A tryptophan, the only one at the site, sits on a largely hydrophobic stretch of strands in the target, the outer membrane protein OmpW from Gammaproteobacteria. Facing it is a helical minibinder of 85 residues.

Target sequence: MKKTLTNIAIVAALAATSSFAMANKAGDMIARVGAVNVTPSSDKATIYAGGNTVDLGAGALTASVESDTQLGLNFVYFATDKIAVELLAATPFSHDLKVHSGSTELDLGKTKHLPPTLSALYYLNAPSDKFQPYLGLGINYTVFFEEEFAPGVTGAGSVGGLNLTDLKLKNSWGLSAQIGFDYHLDEKWLVNASARYIDIDTTATFKAIDGSVPGKVEVSIDPMVYMVSVGYKF

Starting binder: DEKAIEEFLENKNGKLFLKFVEKFLELRAEGSDDPEDLEELLELFKELFGQFDTEPYPEEDRALFEFIKKILYLYFELLIEAAKQ

Computed backbone of the complex, before any changes:
Amino acid sequence: MKKTLTNIAIVAALAATSSFAMANKAGDMIARVGAVNVTPSSDKATIYAGGNTVDLGAGALTASVESDTQLGLNFVYFATDKIAVELLAATPFSHDLKVHSGSTELDLGKTKHLPPTLSALYYLNAPSDKFQPYLGLGINYTVFFEEEFAPGVTGAGSVGGLNLTDLKLKNSWGLSAQIGFDYHLDEKWLVNASARYIDIDTTATFKAIDGSVPGKVEVSIDPMVYMVSVGYKF
Amino acid sequence: DEKAIEEFLENKNGKLFLKFVEKFLELRAEGSDDPEDLEELLELFKELFGQFDTEPYPEEDRALFEFIKKILYLYFELLIEAAKQ
Repeated sequence: MKKTLTNIAIVAALAATSSFAMANKAGDMIARVGAVNVTPSSDKATIYAGGNTVDLGAGALTASVESDTQLGLNFVYFATDKIAVELLAATPFSHDLKVHSGSTELDLGKTKHLPPTLSALYYLNAPSDKFQPYLGLGINYTVFFEEEFAPGVTGAGSVGGLNLTDLKLKNSWGLSAQIGFDYHLDEKWLVNASARYIDIDTTATFKAIDGSVPGKVEVSIDPMVYMVSVGYKF
Repeated sequence: DEKAIEEFLENKNGKLFLKFVEKFLELRAEGSDDPEDLEELLELFKELFGQFDTEPYPEEDRALFEFIKKILYLYFELLIEAAKQ
């Protein structure tokens, strides 16, 4: 009887060790590296100069933001066997900006940003499952930098004589929501895919003409952010 | 569940994660864009990772952890420099 209880304890310990080697648990960490795509909303934002819309013959000028893809790194720490904290980082995104006059589209400029995002993840399946879908809620901080206008809208001979300069985008705090999954290939390696919505709203400011006319665009970027990655579980 | 969460909150690493999260939420609530606040956040991040116990992990994973840590430090430094623009 004593020998039988000892054998049960040994088997239970081995089973727990095996589950520990596969199952998510408190203190586990995952690093993921992959591609991150930021796809802004297709909404166009009206351009204002001196408090007025700008019309070059085909209606008010609007701006839009193009997508970009960068190298992403995220780090996950399990607070429990089903709840984790995630930090998303990426190499700087560079988004082309377009200006629209009616159906005509021209280069407006570009901006870079870094969008660190801190999320809480809730894993839906049993911690030992190979397929680990999760939901996430988080907070994003987006820092814009290296804003510049394209050659066709700045300087002598600029479109409409606008001579746009001093582009600046205000940094943004926003909420995020995501779905994603880990698929465990073995005890260490996994693949991951995620889709997240990030609330990114900014005010772009600039100068026009000879720098005497202030300009403004209220931009709702509000992107979908997709990531596919390979992960390593420590 | 409630016991697992309680153990996390009393753990040294858990307390440091909580401090980091609390600071991030505080900056969000204030709408901060001050680079010095990001510098403070980086210092909390360094404290967390500097006190993190890596002994339970295999030696080869510790080297990878050190590499990831340095990349994340670089990322925060780039963020701070970008915010100073």

All structures and outcomes here come from computation, and none has been measured. Each trial is compared with the reference, the leading design at that point, which begins as the starting binder.

## Trial 1: F8Y and L64I

Binder F8, in helix 1, touches target Y77 and A79, while binder L64, in helix 4, touches target Y232 and F234. Do F8Y and L64I together hurt binding?

Result: Yes, predicted binding suffers greatly. I64 keeps its partners, but Y8 retains only target Y77, and binder A4 leaves target T80. The added hydroxyl may displace helix 1, or the branched isoleucine may strain helix 4; the trial cannot separate them.

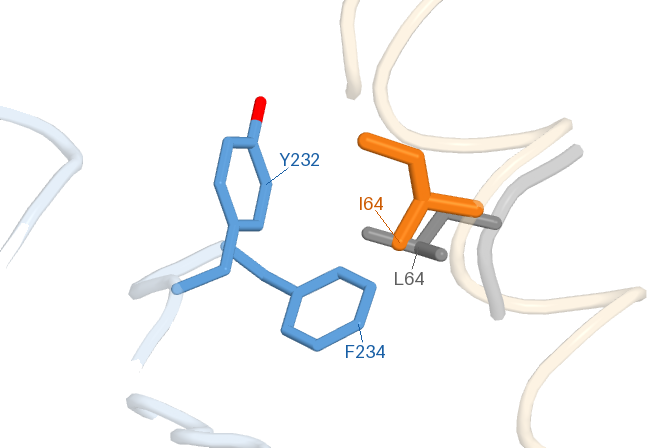
L64I beside target Y232 and F234, with the old side chain gray, the new one orange and target residues blue. Here and below, any dashes link polar atoms that lie close in one sampled model; the discussion ignores those that don't recur across predictions.

## Trial 2: L64G and F65H

Binder L64 and F65 both meet target F234, with L64 also reaching target Y232 and F65 target M29. Would a variant with L64G and F65H improve on the reference?

Result: No, a large setback is predicted, and the binder cannot be placed reliably. Glycine removes a side chain and destabilizes helices, while histidine makes a greasy contact more polar. Either could be responsible.

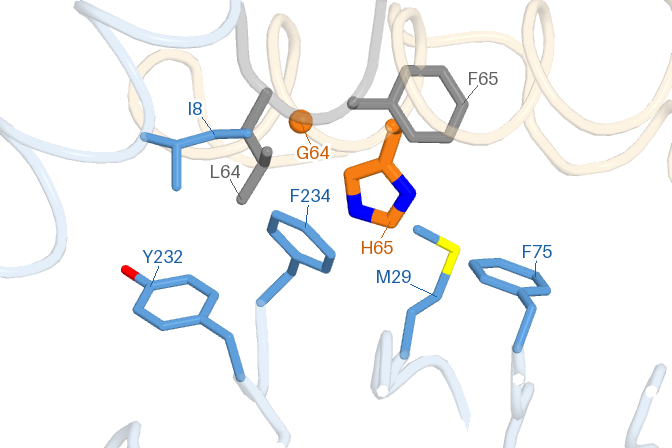
L64G and F65H near target M29, F75, Y232 and F234.

## Trial 3: L72H

Binder L72, in helix 4, rests against target L73. Is L72H worth making?

Result: Probably not; binding is predicted to fall steeply, and the pose becomes uncertain. Histidine's polar ring is likely a poor replacement in a contact between leucines.

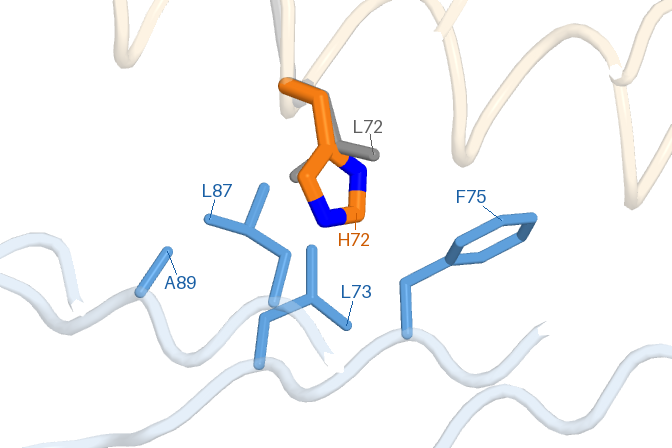
L72H among target L73, F75, L87 and A89.

## Trial 4: F20M

Binder F20, in helix 2, lies against target L118. Suppose F20M goes in: is that an upgrade?

Result: No, the prediction is a major downgrade. M20 still meets L118, but its neighbours rearrange: binder F24 loses target L118, binder R28 loses target I139, and binder F17 moves from target Y77 to V85 and L118. A flexible chain may brace helix 2 less well than a rigid ring.

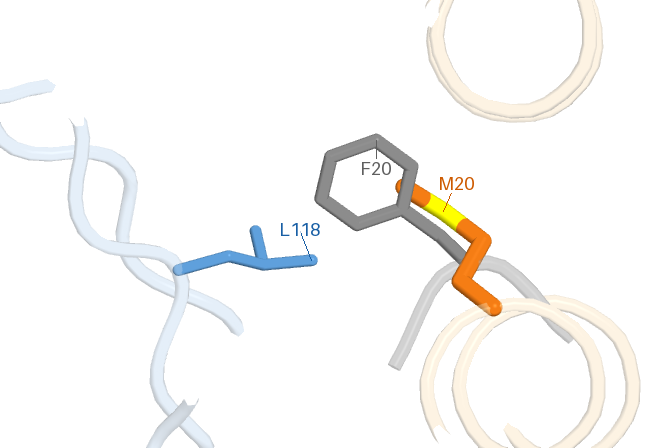
F20M at target L118, with the old binder laid onto the new pose.

## Trial 5: I5R

Binder I5, in helix 1, only grazes target T80. Does I5R harm binding?

Result: Yes, predicted binding drops sharply, with no dependable placement of the binder. So faint a contact does not explain the loss; the isoleucine may help hold the binder's own fold together.

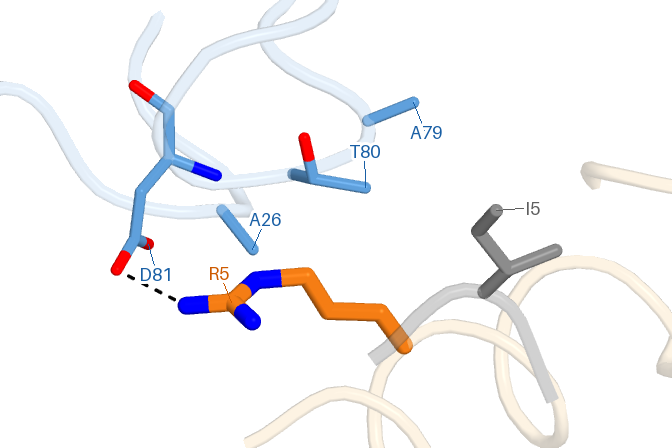
I5R near target A26, A79, T80 and D81.

## Trial 6: Y75R

Binder Y75, in helix 4, spans target A89, A90, L114 and P116. Would Y75R be an improvement?

Result: No, it is a severe predicted setback that leaves the pose unresolved. Those target residues offer a ring a nonpolar bed, and probably have nothing to compensate a buried charge.

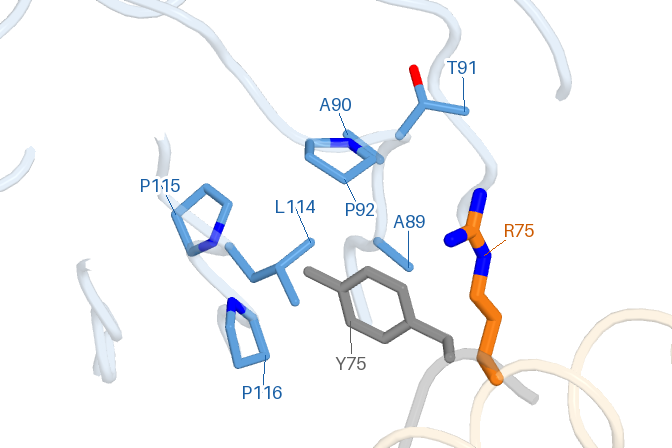
Y75R near target A89, A90, L114 and P116, with the variant laid onto the earlier design's pose.

## Trial 7: D33E

Binder D33, in the loop after helix 2, sits at the edge of contact with target Y141 and N171. Is the longer acid of D33E worthwhile?

Result: Probably not; a large loss of binding is predicted. E33 forms a salt bridge with target K170, so the contacts do not account for the drop. Perhaps the shorter aspartate suits the loop's shape better.

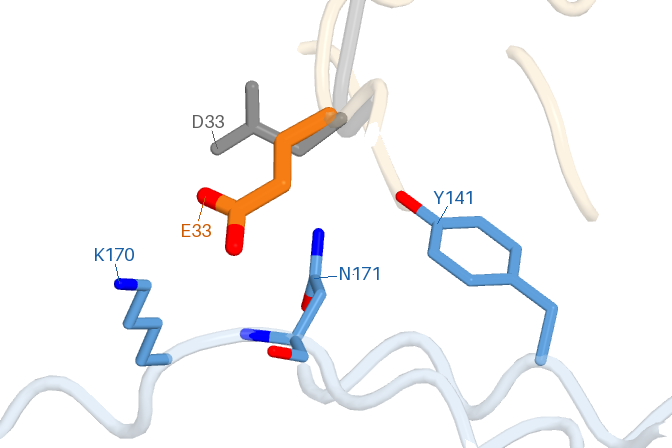
D33E near target Y141, K170 and N171.

## Trial 8: L79M

Binder L79, in helix 4, nestles among target L114, P116 and V143. Would L79M upgrade the design?

Result: No, it is a steep predicted downgrade. M79 keeps target P116 and reaches Y141, but gives up L114 and V143. Farther off, binder Y57 loses its hydrogen bond to the backbone of target G27. Leucine's compact branch seems to fit this hollow better, and replacing it may shift the whole binder.

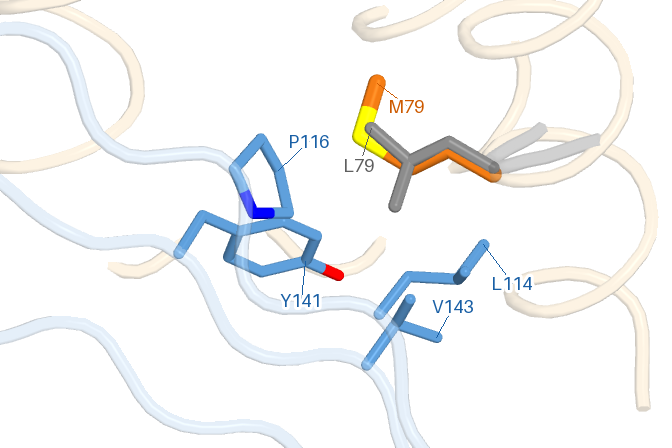
L79M among target L114, P116, Y141 and V143.

## Trial 9: L25M and A83V

Binder L25, in helix 2, contacts target I139, and binder A83, late in helix 4, contacts target V143. Do L25M and A83V together weaken binding?

Result: Yes, greatly, according to the prediction. V83 adds target Y141, but M25 leaves target I139 and merely brushes L175, while binder F24 loses target L118. Loosening of helix 2 is a plausible cause, though neither substitution is tested alone.

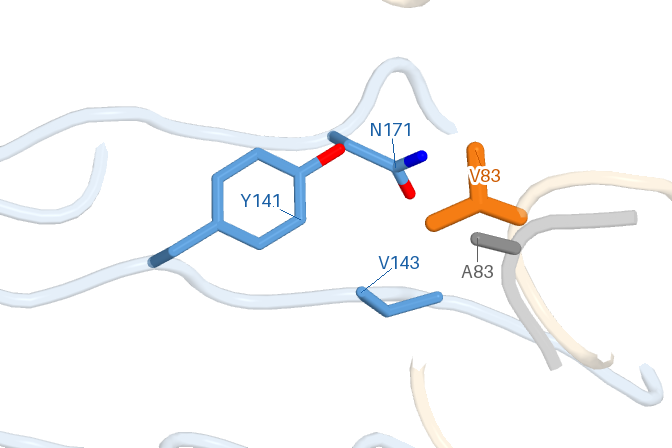
A83V near target Y141, V143 and N171.

## Trial 10: L72N

Binder L72 is again in place against target L73. Would L72N do better than the reference?

Result: No, the predicted setback is large, and no trustworthy pose emerges. Asparagine is close to leucine in size, so its likeness to the histidine outcome points to polarity as the shared problem.

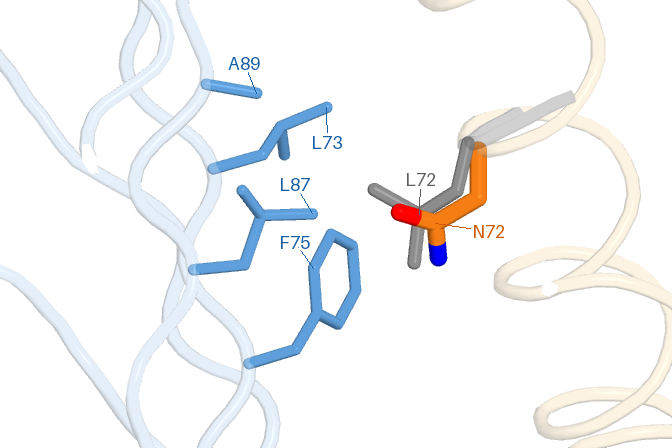
L72N among target L73, F75, L87 and A89.

## Trial 11: F20V

Binder F20 presents its ring to target L118. Is the smaller side chain of F20V worth having?

Result: Probably not; predicted binding falls a long way. V20 scarcely reaches L118, and binder F17 again slides from target Y77 to V85. With methionine also losing, hydrophobicity alone appears insufficient: the ring's bulk and shape likely matter.

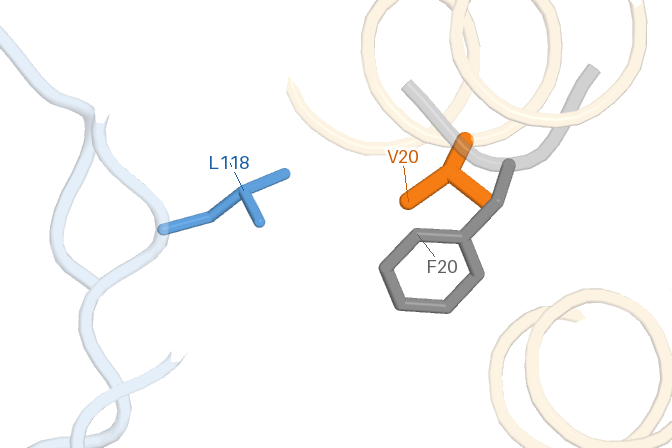
F20V facing target L118.

## Trial 12: R28A

Binder R28, in helix 2, lies along target I139 and W173. Suppose R28A trims it to a methyl group: is that an upgrade?

Result: Yes, an upgrade is predicted, and this variant becomes the reference. A28 touches both of the same residues. Alanine favors helices and probably supplies the useful nonpolar contact without holding a long, charged side chain against a greasy surface.

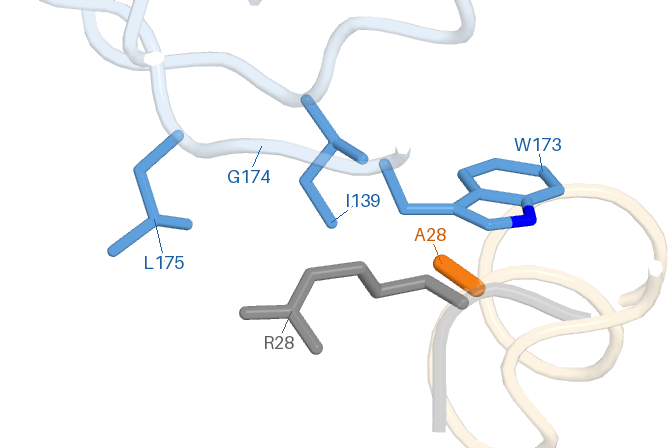
R28A near target I139, W173 and L175.

## Trial 13: D33K and A83V

In the new reference, binder D33 hydrogen-bonds to target Y141 and N171, and binder A83 touches target V143. Do D33K and A83V together hurt binding?

Result: Yes, predicted binding suffers heavily. V83 stays with V143, while K33 bonds to the backbone of N171 and loses Y141. That lost bond, or a positive charge near target K170, could be costly. However, A83V has now appeared in two losing pairs and may share the blame.

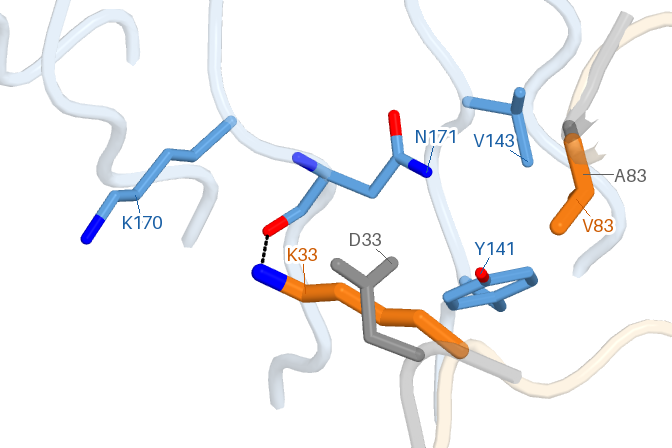
D33K and A83V near target Y141, V143, K170 and N171.

## Trial 14: F24W

Binder F24, in helix 2, meets target L118, I139 and W173. Would adding F24W improve the reference?

Result: Yes, an improvement is predicted, and F24W is carried forward with R28A. W24 keeps target L118 and W173, extends to P116 and Y141, and hydrogen-bonds to the backbone of I139. The larger indole likely fills available space while finding a partner for its NH group.

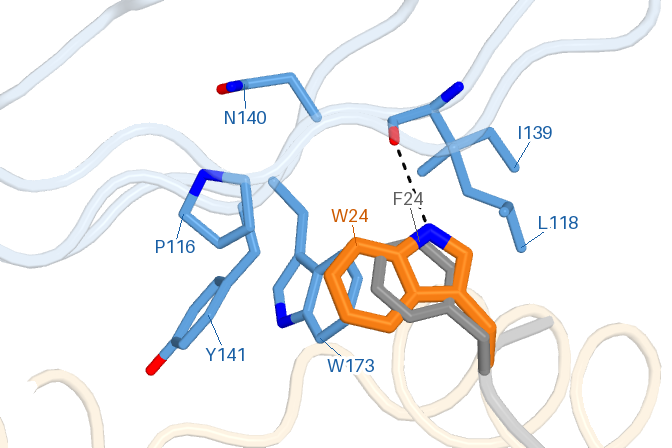
F24W among target P116, L118, I139, Y141 and W173.

## Trial 15: A82I

Binder A82, near the end of helix 4, touches target F145. Is A82I a useful addition?

Result: Probably not; binding is predicted to fall, though less than in the earlier losses. I82 adds target L114 and V143, but binder L78 loses target P92 and binder I68 loses target F75. The extra bulk may lever helix 4 away from its other contacts.

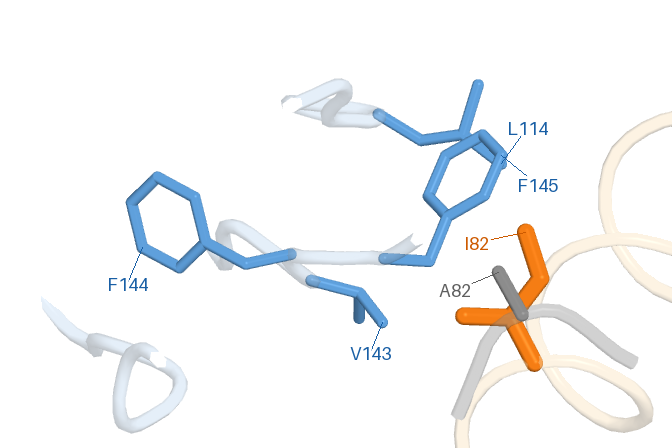
A82I near target L114, V143 and F145.

## Trial 16: A4Q and F17I

Binder A4, in helix 1, touches target T80, and binder F17, in helix 2, lies against target F75 and Y77. Suppose A4Q and F17I both go in: is that an upgrade?

Result: Yes, the pair is a predicted upgrade and enters the reference. Q4 keeps T80 and hydrogen-bonds to both the side chain and backbone of target D81. I17 holds target Y77 and trades F75 for V85. The polar anchor, the reshaped hydrophobic contact or both could explain the gain.

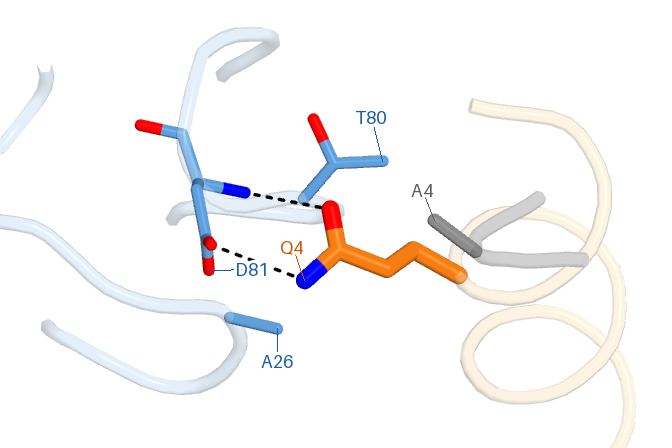
A4Q near target A26, T80 and D81.

## What this target wants

The best design overall carries A4Q, F17I, F24W and R28A. It is predicted to bind far better than the starting binder, with a confidently modelled interface.

Final binder: DEKQIEEFLENKNGKLILKFVEKWLELAAEGSDDPEDLEELLELFKELFGQFDTEPYPEEDRALFEFIKKILYLYFELLIEAAKQ

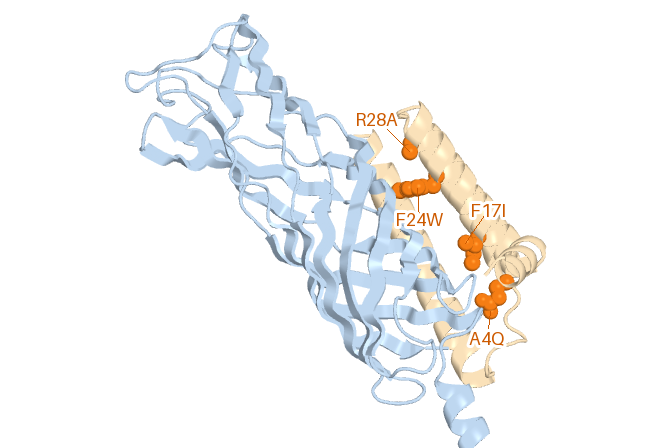
The final complex, with the target pale blue, the binder pale orange and side chains that differ from the start as orange spheres.

The predictions favor a broad hydrophobic face on helices 2 and 4. On helix 2, that means phenylalanine at binder position 20 against target L118, tryptophan at 24 reaching target Y141 and the I139 backbone, and a small alanine at 28 beside target W173. On helix 4, they favor leucine at 72, tyrosine at 75 over target A89, A90, L114 and P116, leucine at 79 and alanine at 82. Binder L64 and F65 cover target F234, although they were changed only in pairs.

Polar groups are favored at the margins, where they find partners: binder D33 with target Y141 and N171, and binder Q4 with target D81, the latter supported only together with I17. Binder D61, never varied, pairs with target K188 and Y232.

The predictions argue against polar residues at binder position 72, arginine at 5, 28 or 75, methionine at 20 or 79, valine at 20, glutamate at 33 and added bulk at 82. A new contact is not enough in itself, since several variants gain one locally and still lose predicted binding.